Our target was a DUF2019 domain-containing protein from Heyndrickxia. Its site was a mostly helical surface, with hydrophobic side chains lying beside a row of glutamates.

The target's sequence was: MDIQKYINEYIDSCILHGCATEEGNDKLINKSYKKIITNYNNLKRLDDIGLKALVKLLDHSNLSVQLWSASHLLSFNENLSKNKLEKLLLETGIVSLNAEITLEEWGNNQLRF

The starting minibinder, 75 residues long, was: MSSSLSSSEIRKLLLNPLSIGFVVNVYIKEEGLSERDALEAAIELYRAAIEDDDVDDDERERLVRATRVLERRLQ

A binder loop and helix 2 lay against the target around I29, W68, I94 and N98, while helix 4 faced L97, I101 and the acidic E100, E104 and E105. Every structure here came from a model, and every outcome was computed from those structures rather than measured. Each design was made from the best so far, which I'll call the parent.

We began with V to I at position 69, in helix 4, where valine rested against the target's E100, I101 and E104. Predicted binding was much weaker. Isoleucine kept those neighbors, but the binder's R72 lost its salt bridge to E104, so the extra methyl group may have disturbed a close fit.

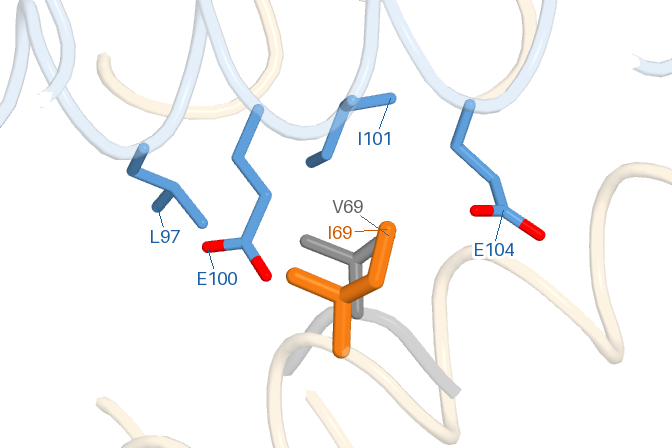
V to I at position 69, with the old side chain gray, the new one orange, and target residues L97, E100, I101 and E104 blue. In every panel, a dashed line is a polar contact in that particular model; the text goes by what most predictions agree on, which may be fewer bonds.

Next came R to Y at position 62, also in helix 4, where arginine only grazed the target's E105 and R112. This was computed to be favorable, and it became the parent. Tyrosine settled against the target's I101 and E105, its ring probably covering surface that the flexible arginine had left open.

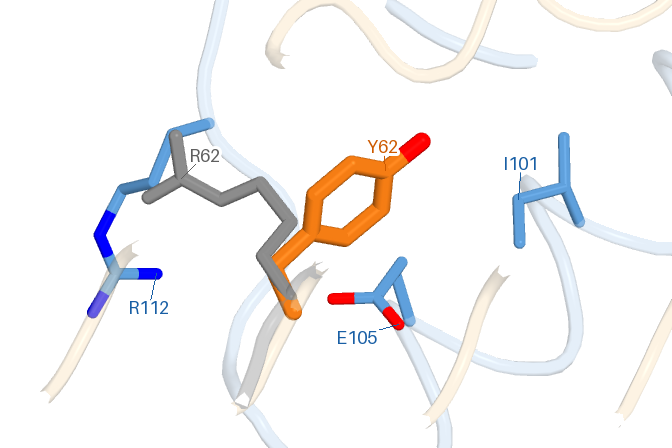
R to Y at position 62, with target I101, E105 and R112.

In helix 2, V to M at position 24 replaced a valine touching the target's I94 and L97. The design was far inferior by the score. Methionine reached the same residues, so the contacts alone did not explain the drop.

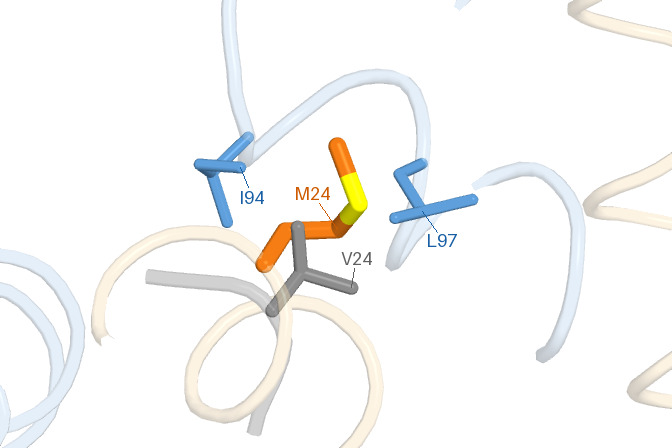
V to M at position 24, beside target I94 and L97.

R to E at position 65 changed a helix 4 arginine that formed a salt bridge with the target's E105 and touched N108 and Q110. It was predicted to be strongly deleterious. Glutamate hydrogen-bonded to N108 but sat near the target's E104, suggesting repulsion between like charges.

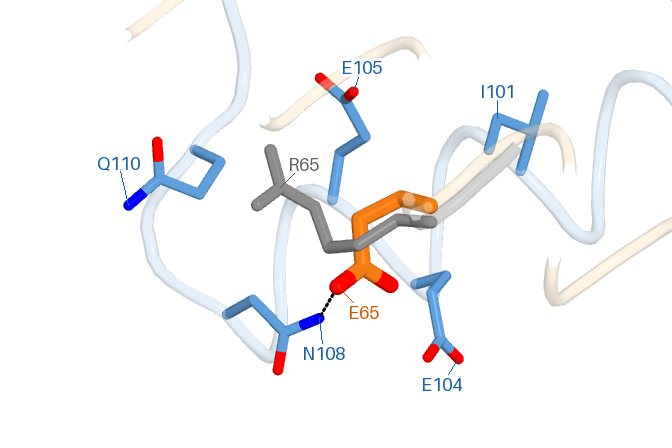
R to E at position 65, with target E104, E105, N108 and Q110.

One design combined N to Q at position 16 with R to K at position 68. The loop asparagine touched the target's Y33, while the helix 4 arginine had no lasting partner. By the model, this design was more likely to bind, and both mutations were carried forward. Glutamine kept Y33 and added a hydrogen bond to the target's N30. Its longer reach may have helped, though neither mutation was tested alone.

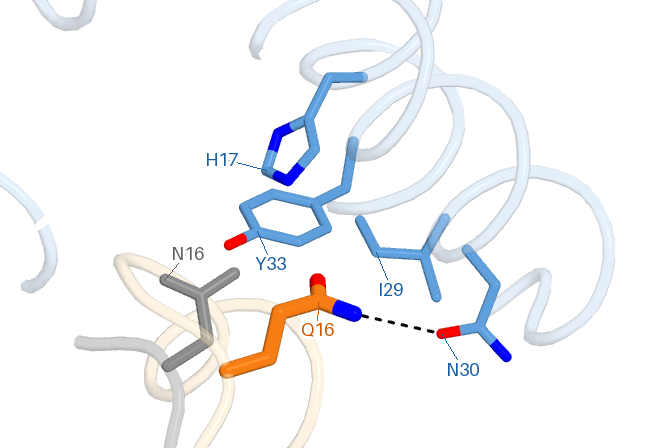
N to Q at position 16, near target N30 and Y33.

Another paired L to Q at position 13 with Y to T at position 62. The helix 1 leucine skimmed the target's I29 and N30, and the tyrosine covered I101 and E105. The pair was computed to be highly unfavorable. Both new side chains made only glancing contact. Losing the ring was a plausible cause, but the two effects could not be separated.

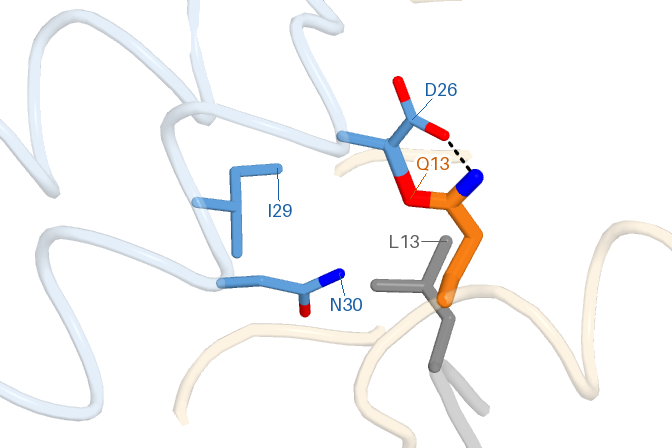
L to Q at position 13, with target D26, I29 and N30.

V to F at position 24 returned to the valine beside the target's I94 and L97. Predicted binding came out far weaker. Phenylalanine found no stable contact, and the binder's G21 lost its backbone hydrogen bond to the target's N98. Together with methionine, this suggested little room for a larger residue.

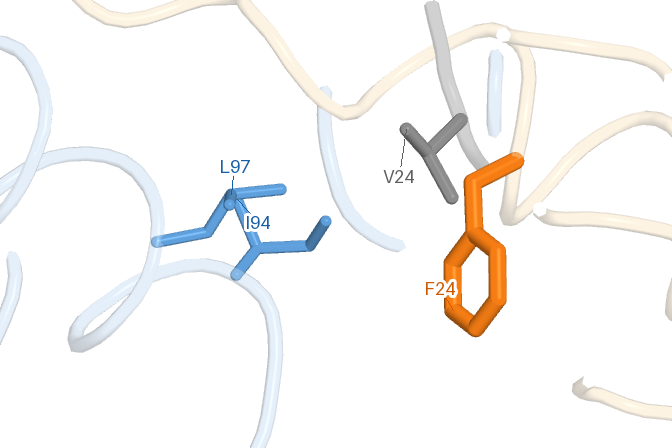
V to F at position 24, beside target I94 and L97.

Then came V to H at position 69, amid the target's E100, I101 and E104. By the score, it was greatly inferior to the parent. Histidine hydrogen-bonded to E104, but the binder's V24 came away from the target's I94 and L97. As with isoleucine, added bulk seemed to cost contacts elsewhere.

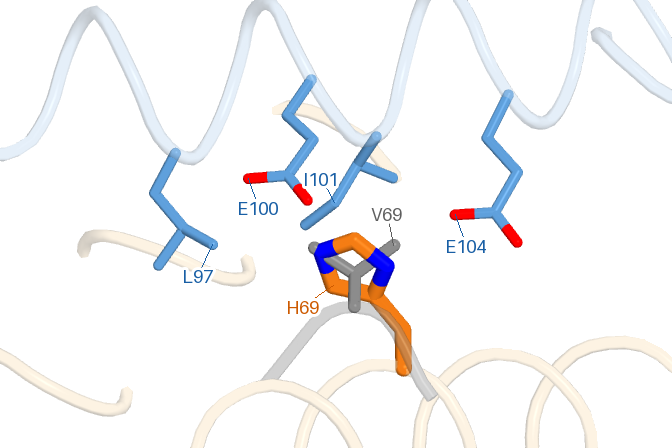
V to H at position 69, with target E100, I101 and E104.

I to Y at position 20 altered a helix 2 residue nestled against the target's L97, N98 and I101. The model made this design much less likely to bind. Tyrosine gave up L97, and the binder's F22 lost the target's G24 and N25, as though the large ring had unseated the helix.

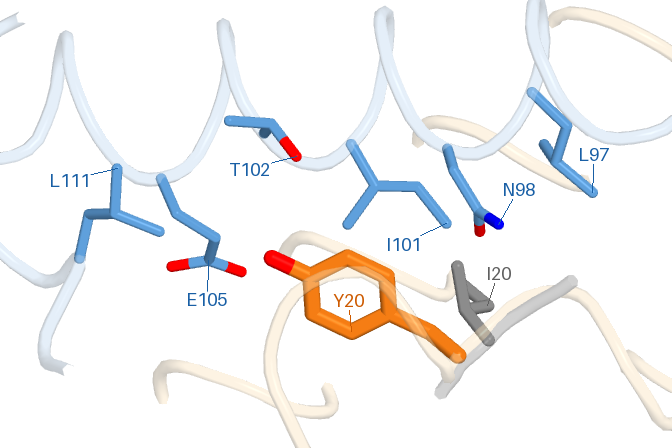
I to Y at position 20, among target L97, N98 and I101.

R to A at position 72 replaced a helix 4 arginine that formed salt bridges with the target's E100 and E104. The mutation was predicted to be severely deleterious. Alanine held no steady contact and the other contacts were unchanged, which pointed to the missing charge pairing.

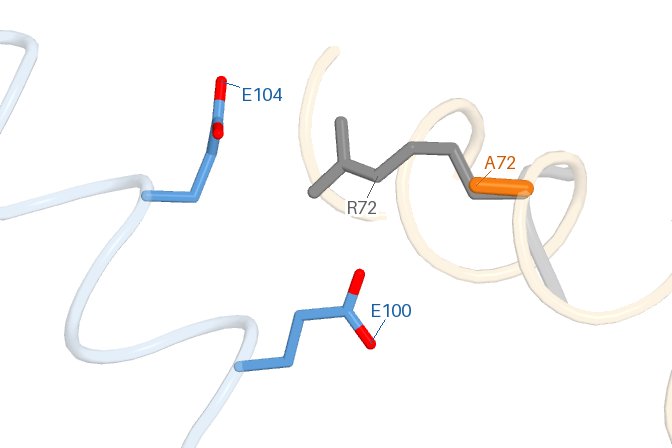
R to A at position 72, facing target E100 and E104.

With R to H at position 65, we revisited the arginine that paired with the target's E105 and, in this parent, touched E104, N108 and Q110. Predicted binding was weaker. Histidine hydrogen-bonded to E105 and N108, but its rigid ring perhaps suited this spot less well.

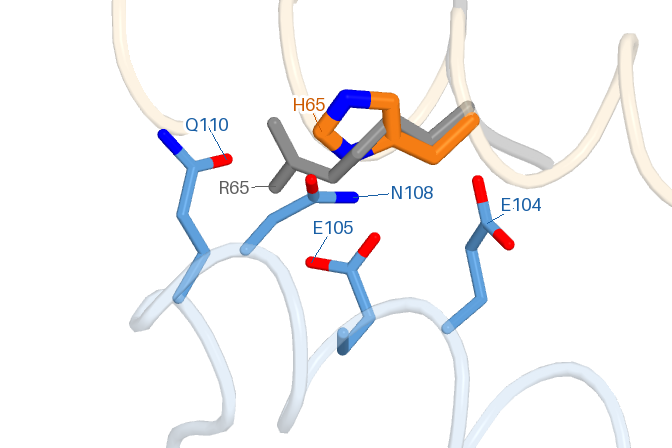
R to H at position 65, with target E104, E105, N108 and Q110.

N to M at position 25 changed a helix 2 asparagine that hydrogen-bonded to the backbone of the target's T21 and touched I94. The design was superior by the score and became the parent. Methionine lay across the target's T21, E22 and I94, and that broader packing probably outweighed the lost hydrogen bond.

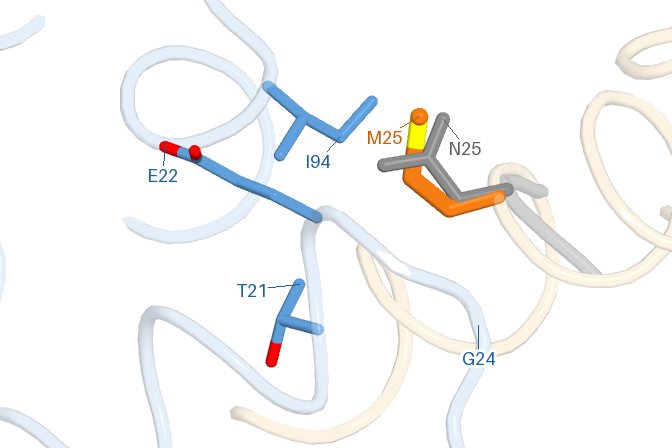
N to M at position 25, with target T21, E22 and I94.

A to I at position 66 involved a helix 4 alanine just within reach of the target's I101. It was computed to be very unfavorable. Isoleucine also only brushed I101, while the binder's P17 lost contact with that residue, possibly through crowding.

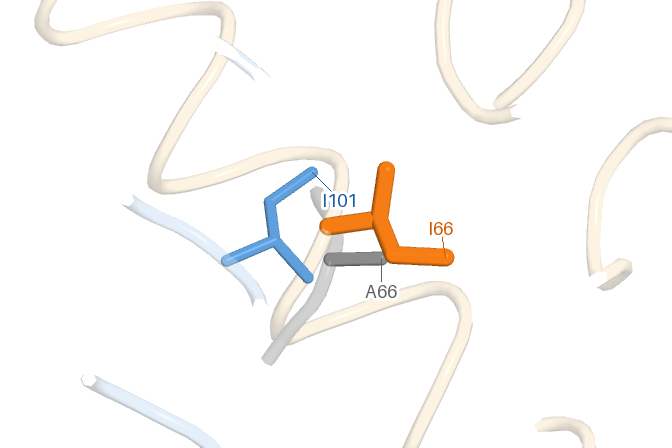
A to I at position 66, near target I101.

Y to E at position 62 replaced the ring lying on the target's I101 and E105. This design was far less likely to bind, by the model. Glutamate merely grazed the target's R112, the binder shifted, and its L18 lost a backbone hydrogen bond to the target's N98. Removing the ring and bringing an acid toward E105 may both have contributed.

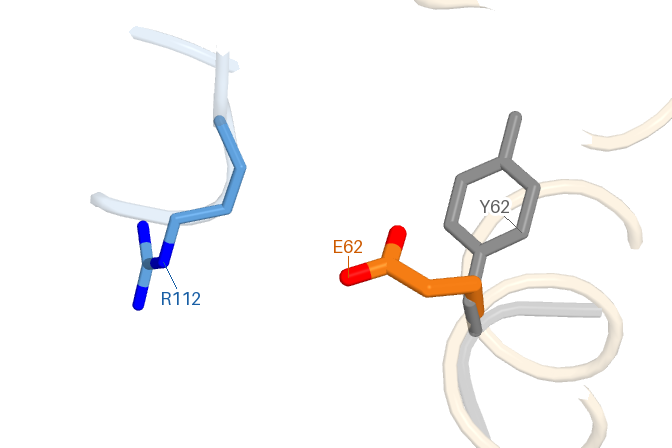
Y to E at position 62, with target R112 and the old binder laid onto the new pose.

L to H at position 18 came together with A to I at position 66. The loop leucine sat against the target's L67, W68 and N98, and the alanine skimmed I101. The combination was predicted to be highly deleterious. Histidine kept leucine's neighbors and added hydrogen bonds to the target's S71 and T102. Isoleucine now pressed on I101, which the binder's P17 and Y62 no longer reached. Since isoleucine alone had already fared badly, histidine's own effect remained unknown.

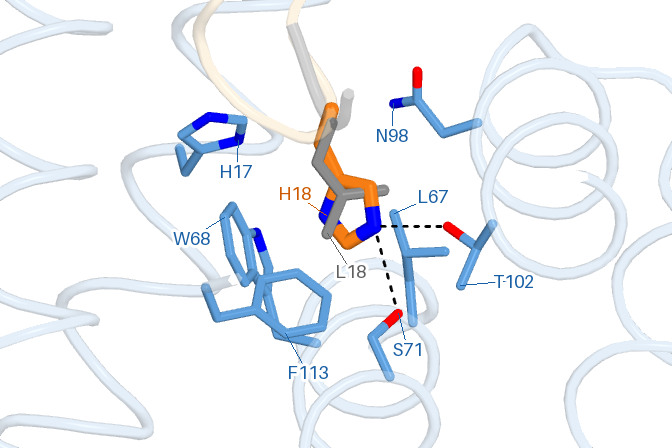
L to H at position 18, among target L67, W68, S71, N98 and T102.

R to N at position 65 again replaced the arginine engaging the target's E105, N108 and Q110. It was predicted to be about neutral, and the parent was retained. Asparagine hydrogen-bonded to E105 and touched N108, suggesting that a suitable polar group could stand in for the salt bridge.

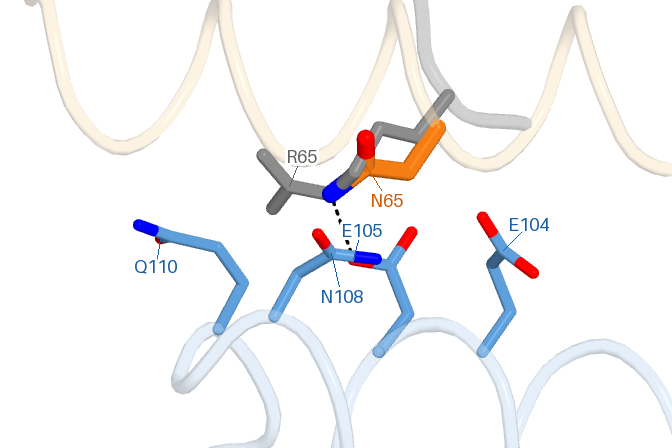
R to N at position 65, with target E104, E105, N108 and Q110.

R to S at position 73 changed a helix 4 arginine that hydrogen-bonded to the side chain and backbone of the target's S96, touched L97 and formed a salt bridge with E100. Predicted binding was much weaker. Serine scarcely reached L97 and was presumably too short, as well as uncharged, to sustain that network.

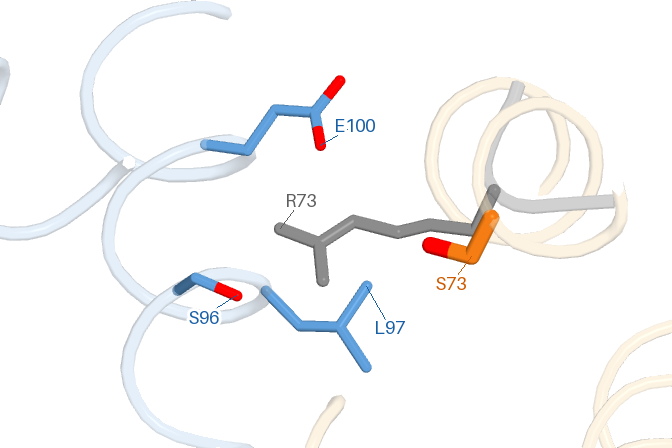
R to S at position 73, with target S96, L97 and E100.

The best design overall therefore carried N to Q at position 16, N to M at position 25, R to Y at position 62 and R to K at position 68. It was far superior to the start by the score, and its interface was predicted with confidence.

Its sequence was: MSSSLSSSEIRKLLLQPLSIGFVVMVYIKEEGLSERDALEAAIELYRAAIEDDDVDDDEREYLVRATKVLERRLQ

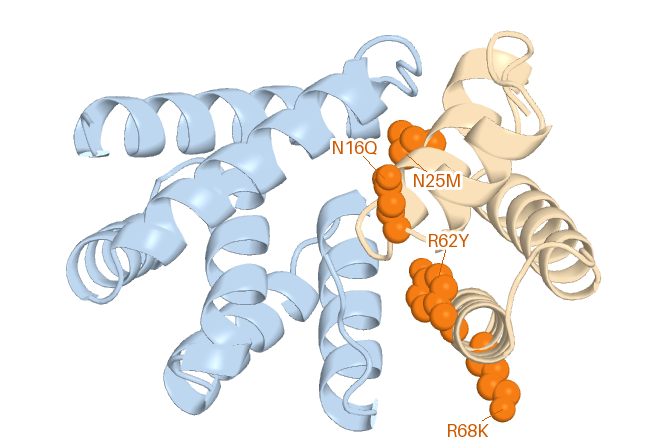
The whole final complex, with the target pale blue, the binder pale orange and the side chains that differ from the start as orange spheres.

So what did this target want from a binder? The predictions favored closely fitting hydrophobic side chains, the binder's I20, V24 and V69, over the target's I94, L97 and I101, extended by methionine at position 25 and tyrosine at position 62. The binder's L18 and F22 added further packing, and the backbones of L18 and G21 hydrogen-bonded to the target's N98, though none of these was tested in isolation. Glutamine at position 16 was favored in company with lysine at position 68.

Along the acidic row, the predictions favored long, positive arginines at binder positions 72 and 73, and either arginine or asparagine at position 65. They argued against acids at positions 62 and 65, against short side chains at positions 72 and 73, and against extra bulk at positions 20, 24, 66 and 69, even when it brought a new hydrogen bond.